# Reading the interface between FlaF and a minibinder

The surface our binder covers is helical: a patch of mostly nonpolar side chains, with polar and charged residues among and around them. It belongs to the flagellar protein FlaF from Breoghania, and our 67-residue minibinder meets it with two helices and a loop.

The target sequence: MYNQATAAYQKMSQTGVNPRDLEATLLMKAAGKLQNVVDHWDEVSRSELSEQLTYNRRLWTFLLAAVSEADNPLPEAIKLNITNLGVFIMNRTLEVMYKPDPQRLLSLISINRNIAEGLRGRG

The starting binder: ESPTALLRRALSRALRILEASRSESAERRARILRRVLRALVRLDRVVEGGLSEEEKIRIVEDVLREL

Computed backbone of the complex, before any changes:
């Protein structure tokens, strides 16, 4: 389900929304931070995990706020997909904070990377 | 019910509303989308922290009523 929504967003994003390089860069940065947590799982403190999850959640809150603006030019289908992914991101963040599990971080990393790739595929 | 449990319930309802909206008219989908987006921004304040347990519960209950 979530991978399909991510792929649909990537495809739709490739239709040319100009100012997306910053968003893509930030999504990749957040994914890299989470990947580092996964790669060093046995060494990472609970506080460090929380910090990287919070970074990603705040980024997604920014994206959701931008999508909610009345003058946002994105197609409705893309807005729906971003919102669906935002719900998933928030729910998974709570799950991992409550019961840490590196496997649950993998979906967050994948979503961020796929969205970032879609954003950069647009000219 | 704990603030975390209420929050997860609100997130689940938001998801169901979004899925159900796919069968609605374009005008209704747009209204539903805006309602859900506003709810998610409000729920983020609960996750961000710094609020009392009572404030967290009040916010999530208001969101559940409005969704």

Nothing here is measured in a laboratory; structures and binding effects alike are computed predictions.

In the starting model, the binder's first helix lays L7, L11, L15 and L18 along the target between T83 and L94. Its second helix adds packing from L33, L37, L40 and V47, while binder residues R29, D44 and E48 form salt bridges. Every replacement is made in the binder, on the best design so far, which we call the incumbent.

## 1. E48Q

True or false: E48Q outperforms the incumbent? False, it is predicted to underperform. E48, in the loop after the second helix, forms salt bridges with target R57 and R58. Glutamine has a similar reach but no charge, and the mutant cannot be placed reliably on FlaF. The two arginines probably favor an acidic partner.

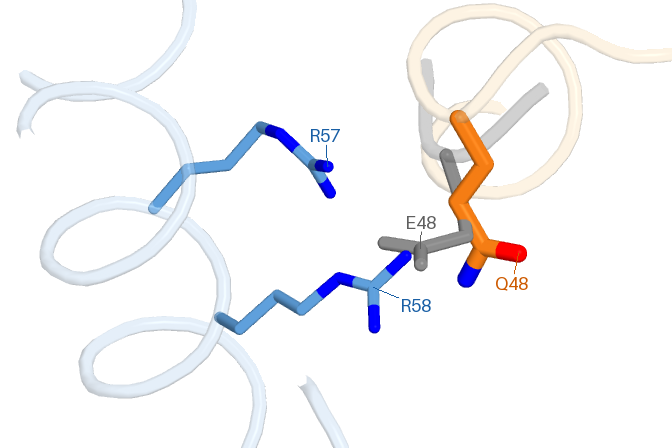
E48Q beside target R57 and R58, with the old side chain gray, the new one orange and the target's residues blue. Only one of the repeated predictions is pictured each time, with dashes for its possible hydrogen bonds; the text follows the consensus of the predictions, so the two can differ.

## 2. R8E

Is R8E a gain or a loss for binding, in your view? A large loss, by prediction. R8, on the first helix, only grazes target N91, L94 and E95, yet glutamate here leaves no convincing complex. Reversing the charge near E95 may contribute, as may simply losing the arginine.

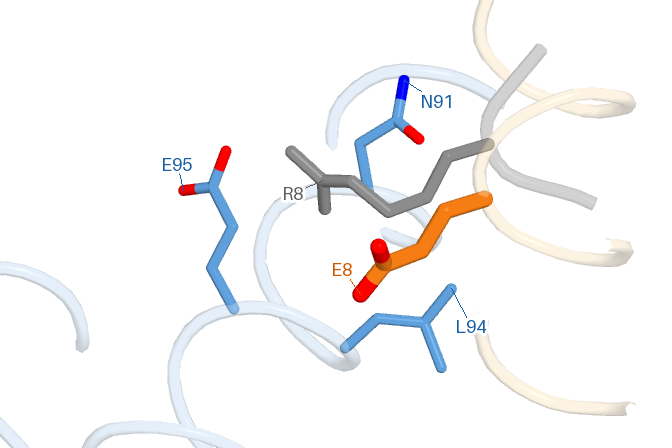
R8E with target N91, L94 and E95.

## 3. L43P

What verdict would you give L43P? Very unfavorable; predicted binding falls steeply. L43 makes only glancing contact with target M90, but it sits within the second helix. Proline lacks the backbone hydrogen that helical hydrogen bonding needs, so a distorted helix could explain why the mutant's placement becomes uncertain.

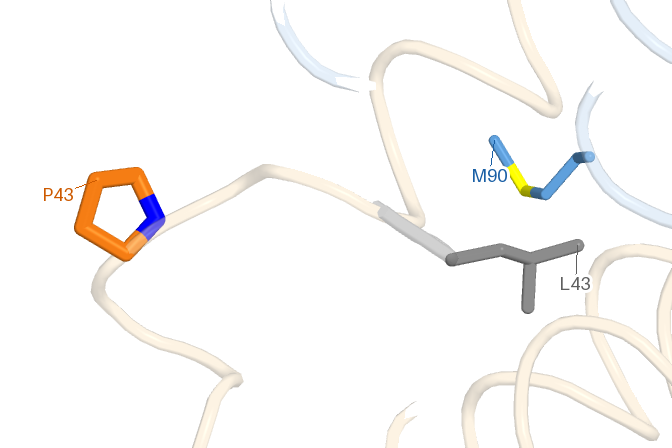
L43P, laid onto the earlier design's pose, near target M90.

## 4. L37K

Does L37K make a better or a worse binder? A worse one, the computation says. From the second helix, L37 rests against target L64, S68 and T83; with lysine, no dependable arrangement emerges. Burying a charge means stripping away its water, a cost this uncharged cluster seems unlikely to repay.

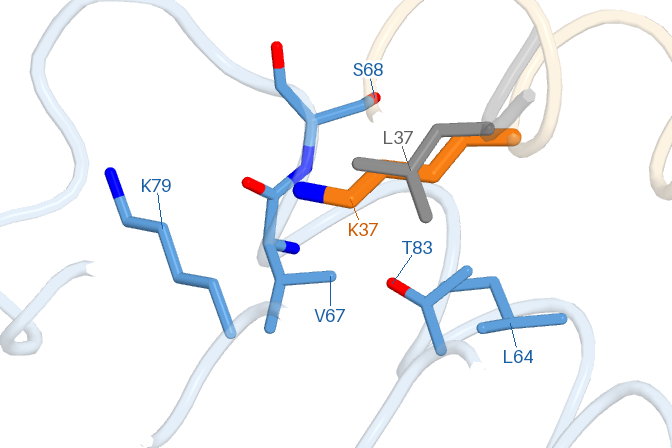
L37K among target L64, V67, S68, K79 and T83.

## 5. R8H

Is R8H a neutral change? No, it is predicted to be detrimental, though less so than glutamate. Histidine is shorter than arginine and mostly uncharged. We cannot tell whether it keeps the faint contacts with target N91, L94 and E95, because the complex is uncertain, but apparently this position can suffer without a charge reversal.

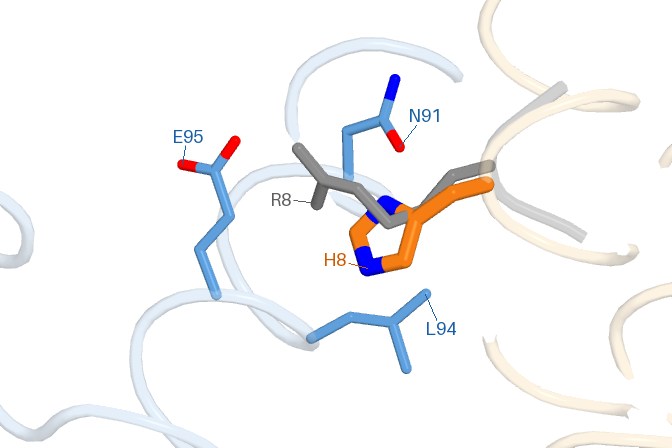
R8H with target N91, L94 and E95.

## 6. R8I

How about R8I: is it worth making? Probably not; binding is predicted to fall sharply. A long, flexible cation at the fringe of target N91, L94 and E95 gives way to a short, branched hydrocarbon, and no trustworthy placement results. Having the target's L94 nearby does not seem enough to reward a nonpolar residue.

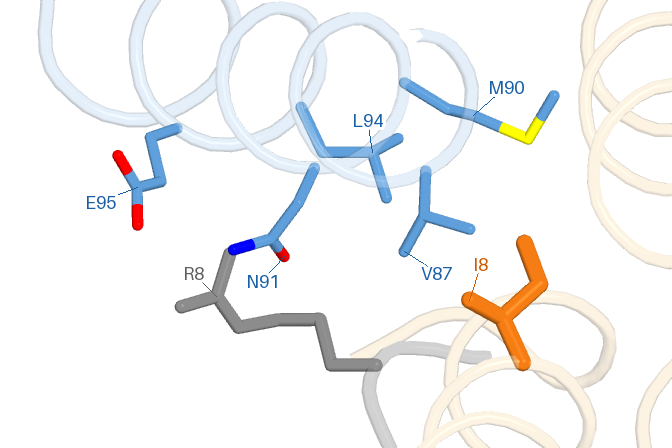
R8I, laid onto the earlier design's pose, with target V87, M90, N91, L94 and E95.

## 7. A26V

True or false: A26V beats the incumbent? False, its predicted binding is weaker. A26, on the second helix, scarcely reaches target E76, and the valine mutant has no well-defined position on FlaF. The contacts do not explain the loss, though valine's lower preference for helices might.

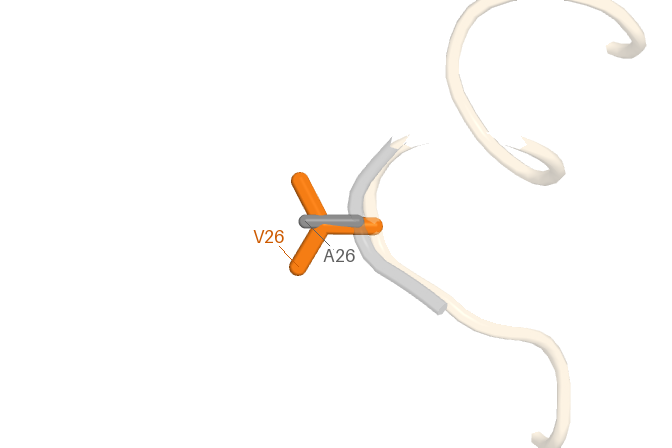
A26V, with no target residue close enough to be drawn.

## 8. L40S

Would you call L40S a gain or a loss? A predicted loss. L40 projects from the second helix onto target L64 and V87. Small, polar serine could hardly cover both of these nonpolar side chains, which may be why the modelled complex becomes unreliable.

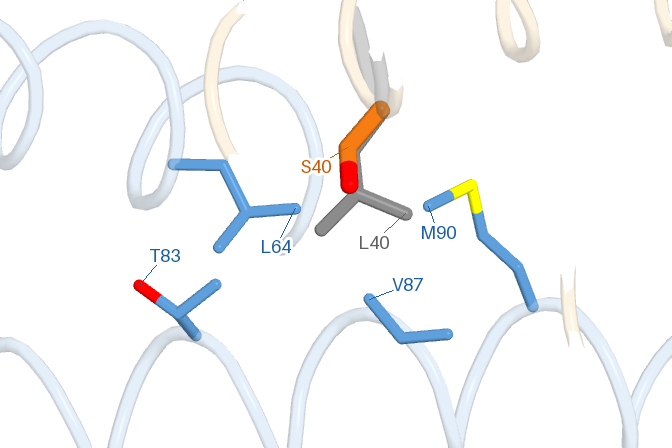
L40S with target L64, T83, V87 and M90.

## 9. L33A

What is your verdict on L33A? Unfavorable; computed binding goes down. L33, also on the second helix, lies against target K79, L80 and T83, whereas the alanine mutant finds no clear fit. Alanine suits helices well, so lost packing is a likelier cause than a damaged backbone.

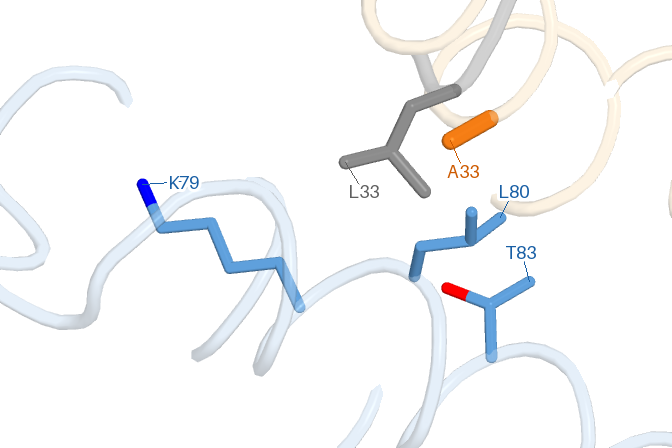
L33A with target K79, L80 and T83.

## 10. R8Y

Is the binder better or worse with R8Y? Far worse, in the prediction. Arginine's light contacts with target N91, L94 and E95 give way to a complex too uncertain to read. Glutamate, histidine, isoleucine and tyrosine all lack a dependable positive charge, so attraction to the target's E95, or a role within the binder itself, may matter. Such slight contacts cannot settle which.

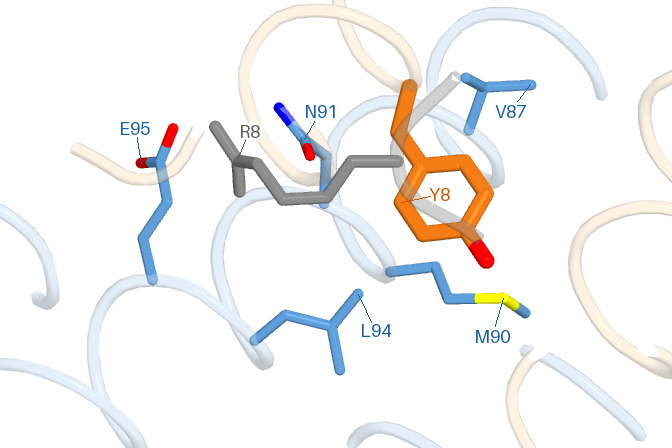
R8Y, laid onto the earlier design's pose, with target V87, M90, N91, L94 and E95.

## 11. L43V

Is L43V neutral for binding? No, it is expected to do harm, although less than proline. Leucine only brushes target M90, and valine yields no reliable complex to inspect. Both replacements suit a helix less well than leucine, proline especially, so this position may chiefly support the binder's shape.

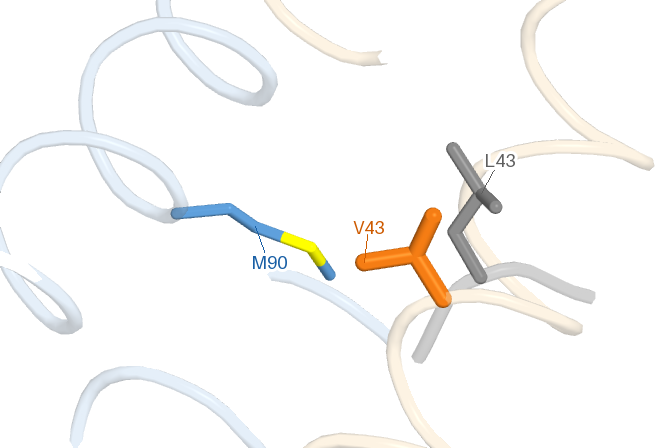
L43V near target M90.

## 12. V47F

Is V47F worth making? Probably, yes; a large gain in binding is predicted. At the end of the second helix, V47 touches target R57 and L94. Phenylalanine keeps both and reaches M90 and T93 too, suggesting that its ring fills space valine leaves empty. Elsewhere, binder L18 gains contact with target L80, and binder V41 with target A65. This mutant displaces the starting design as the incumbent.

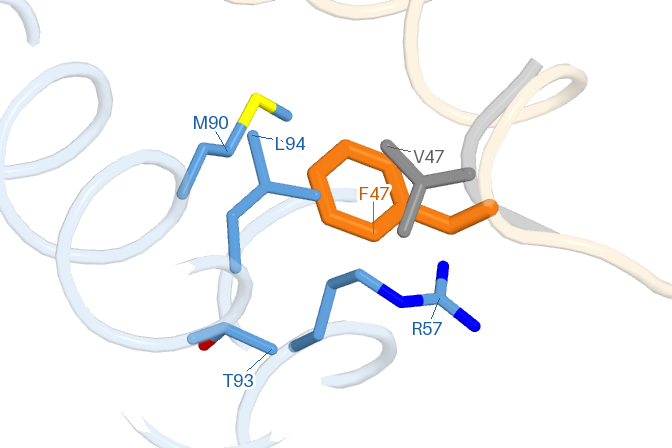
V47F with target R57, M90, T93 and L94.

## 13. D44N

True or false: D44N improves on the new incumbent? False, it is predicted to fall far short. D44, on the second helix, forms a salt bridge with target R57 and both packs against and hydrogen-bonds to target T61. Asparagine preserves the T61 contacts but offers R57 only a hydrogen bond. With shape so nearly unchanged, the missing charge is the likely cause.

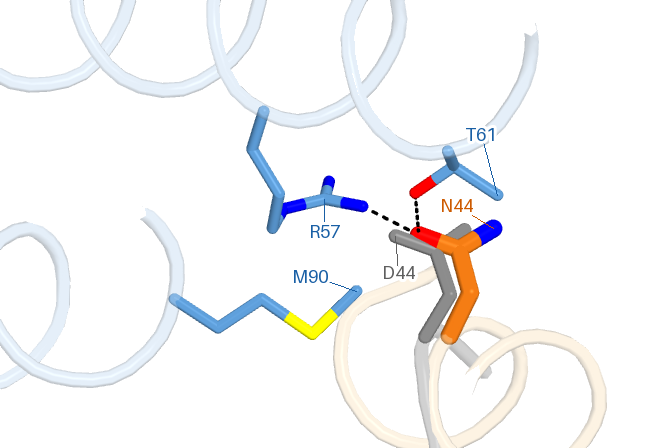
D44N with target R57, T61 and M90.

## 14. F47L

Do you expect a gain or a loss from F47L? The computation shows a large loss. Leucine still meets target R57, M90 and L94, but no longer T93. The contacts of binder L18 with target L80 and binder V41 with target A65 also disappear. Being nonpolar seems insufficient here, since neither valine nor leucine matches the broad aromatic ring. F47 stays.

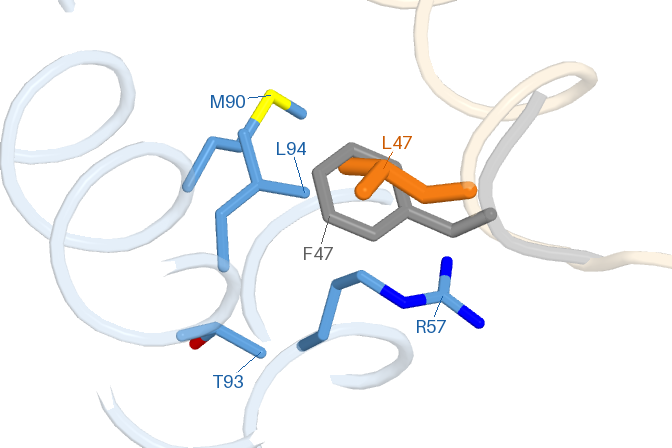
F47L with target R57, M90, T93 and L94.

## 15. L15G

How would you judge L15G? Favorably; predicted binding goes up. In the incumbent, L15 on the first helix only skims target N84 and V87, and glycine retains just a trace of contact with V87. The contacts do not explain the gain, and glycine usually destabilizes helices. Perhaps removing bulk lets neighboring residues settle. The incumbent now carries V47F and L15G.

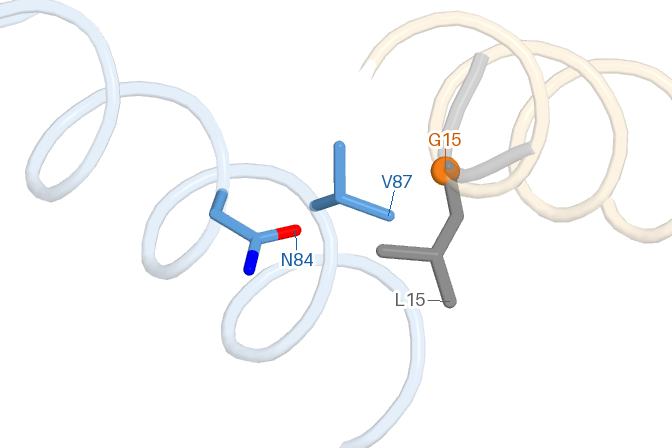
L15G with target N84 and V87.

## 16. V41Y

Does V41Y give us a better or a worse binder? Neither; predicted binding stays comparable. V41, on the second helix, sits against target L64 and A65. Tyrosine packs against target T61 and A65 and hydrogen-bonds to the backbone of L64 and A65. Binder R22 also gains a hydrogen bond to target N81, while binder L37 loses touch with target V67. These changes may offset one another, and the incumbent keeps valine.

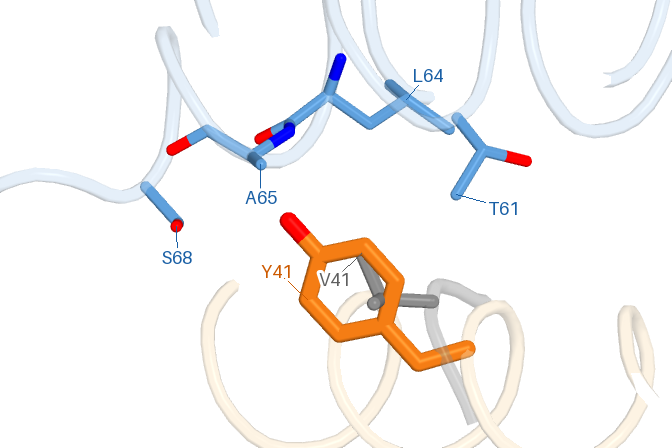
V41Y with target T61, L64, A65 and S68.

## 17. F47Y

Is F47Y a neutral change? Yes, it is predicted to be about neutral. Tyrosine preserves phenylalanine's packing with target R57, M90, T93 and L94, and adds a hydrogen bond to the M90 backbone. That bond may merely repay the cost of taking the hydroxyl out of water. The shared ring appears to be what counts, and the incumbent keeps F47.

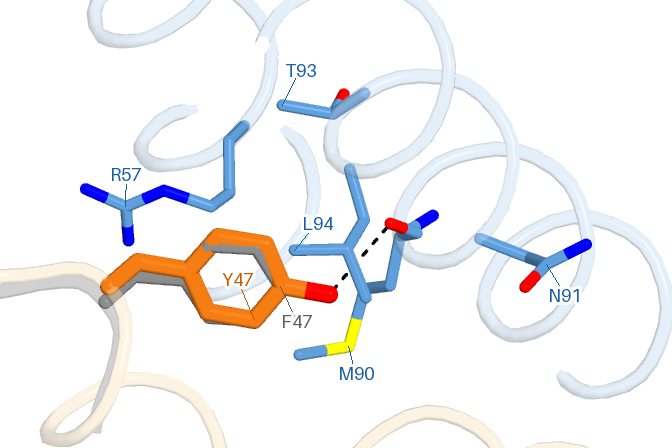
F47Y with target R57, M90, N91, T93 and L94.

## 18. L33I

Would L33I be worthwhile? Probably, yes; binding is predicted to improve. Leucine contacts target K79, L80 and T83, while isoleucine keeps the first two and trades T83 for E76. Further along the helix, binder L40 gains target G86 and binder V41 gains target T61. Keeping the bulk that alanine lacks, but branching it differently, may seat the helix better. This replacement is carried forward.

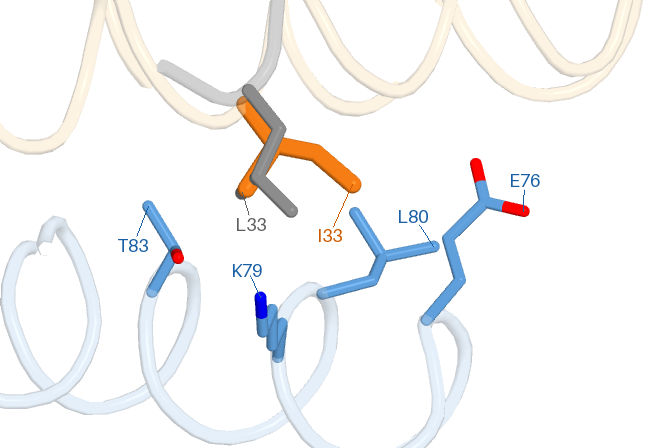
L33I with target E76, K79, L80 and T83.

## What FlaF wants from a binder

The best design combines V47F, L15G and L33I, and is predicted to bind far better than the start, with a confidently modelled interface.

Its sequence: ESPTALLRRALSRAGRILEASRSESAERRARIIRRVLRALVRLDRVFEGGLSEEEKIRIVEDVLREL

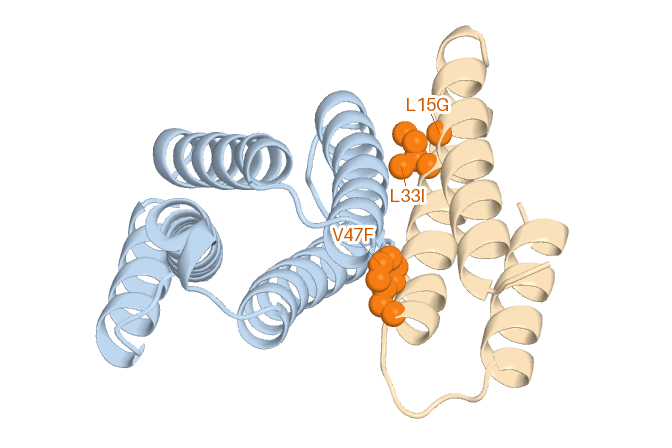
The whole final complex, with the target pale blue, the binder pale orange and the side chains that differ from the start as orange spheres.

The predictions favor an aromatic ring, phenylalanine or tyrosine, at binder position 47, against target R57, M90, T93 and L94. They also favor acidic side chains at binder positions 44 and 48, the first paired with target R57 and the second with both R57 and R58.

Along the second helix, they favor substantial nonpolar residues: isoleucine at 33 and leucine at 37 and 40. At 41, tyrosine does about as well as valine. On the first helix, arginine at 8 outranks every alternative tried, and packs against target L94 in the final model, while glycine at 15 outranks leucine. Binder L7, L11, L18, R29 and V36 also contact the target, but no mutant tests them.

The predictions argue against neutralizing the two acids, replacing binder R8, giving up the ring at 47, or putting small or charged side chains into the second helix's nonpolar face. They likewise disfavor proline or valine at 43 and valine at 26, so a position that hardly meets FlaF is not necessarily free to change.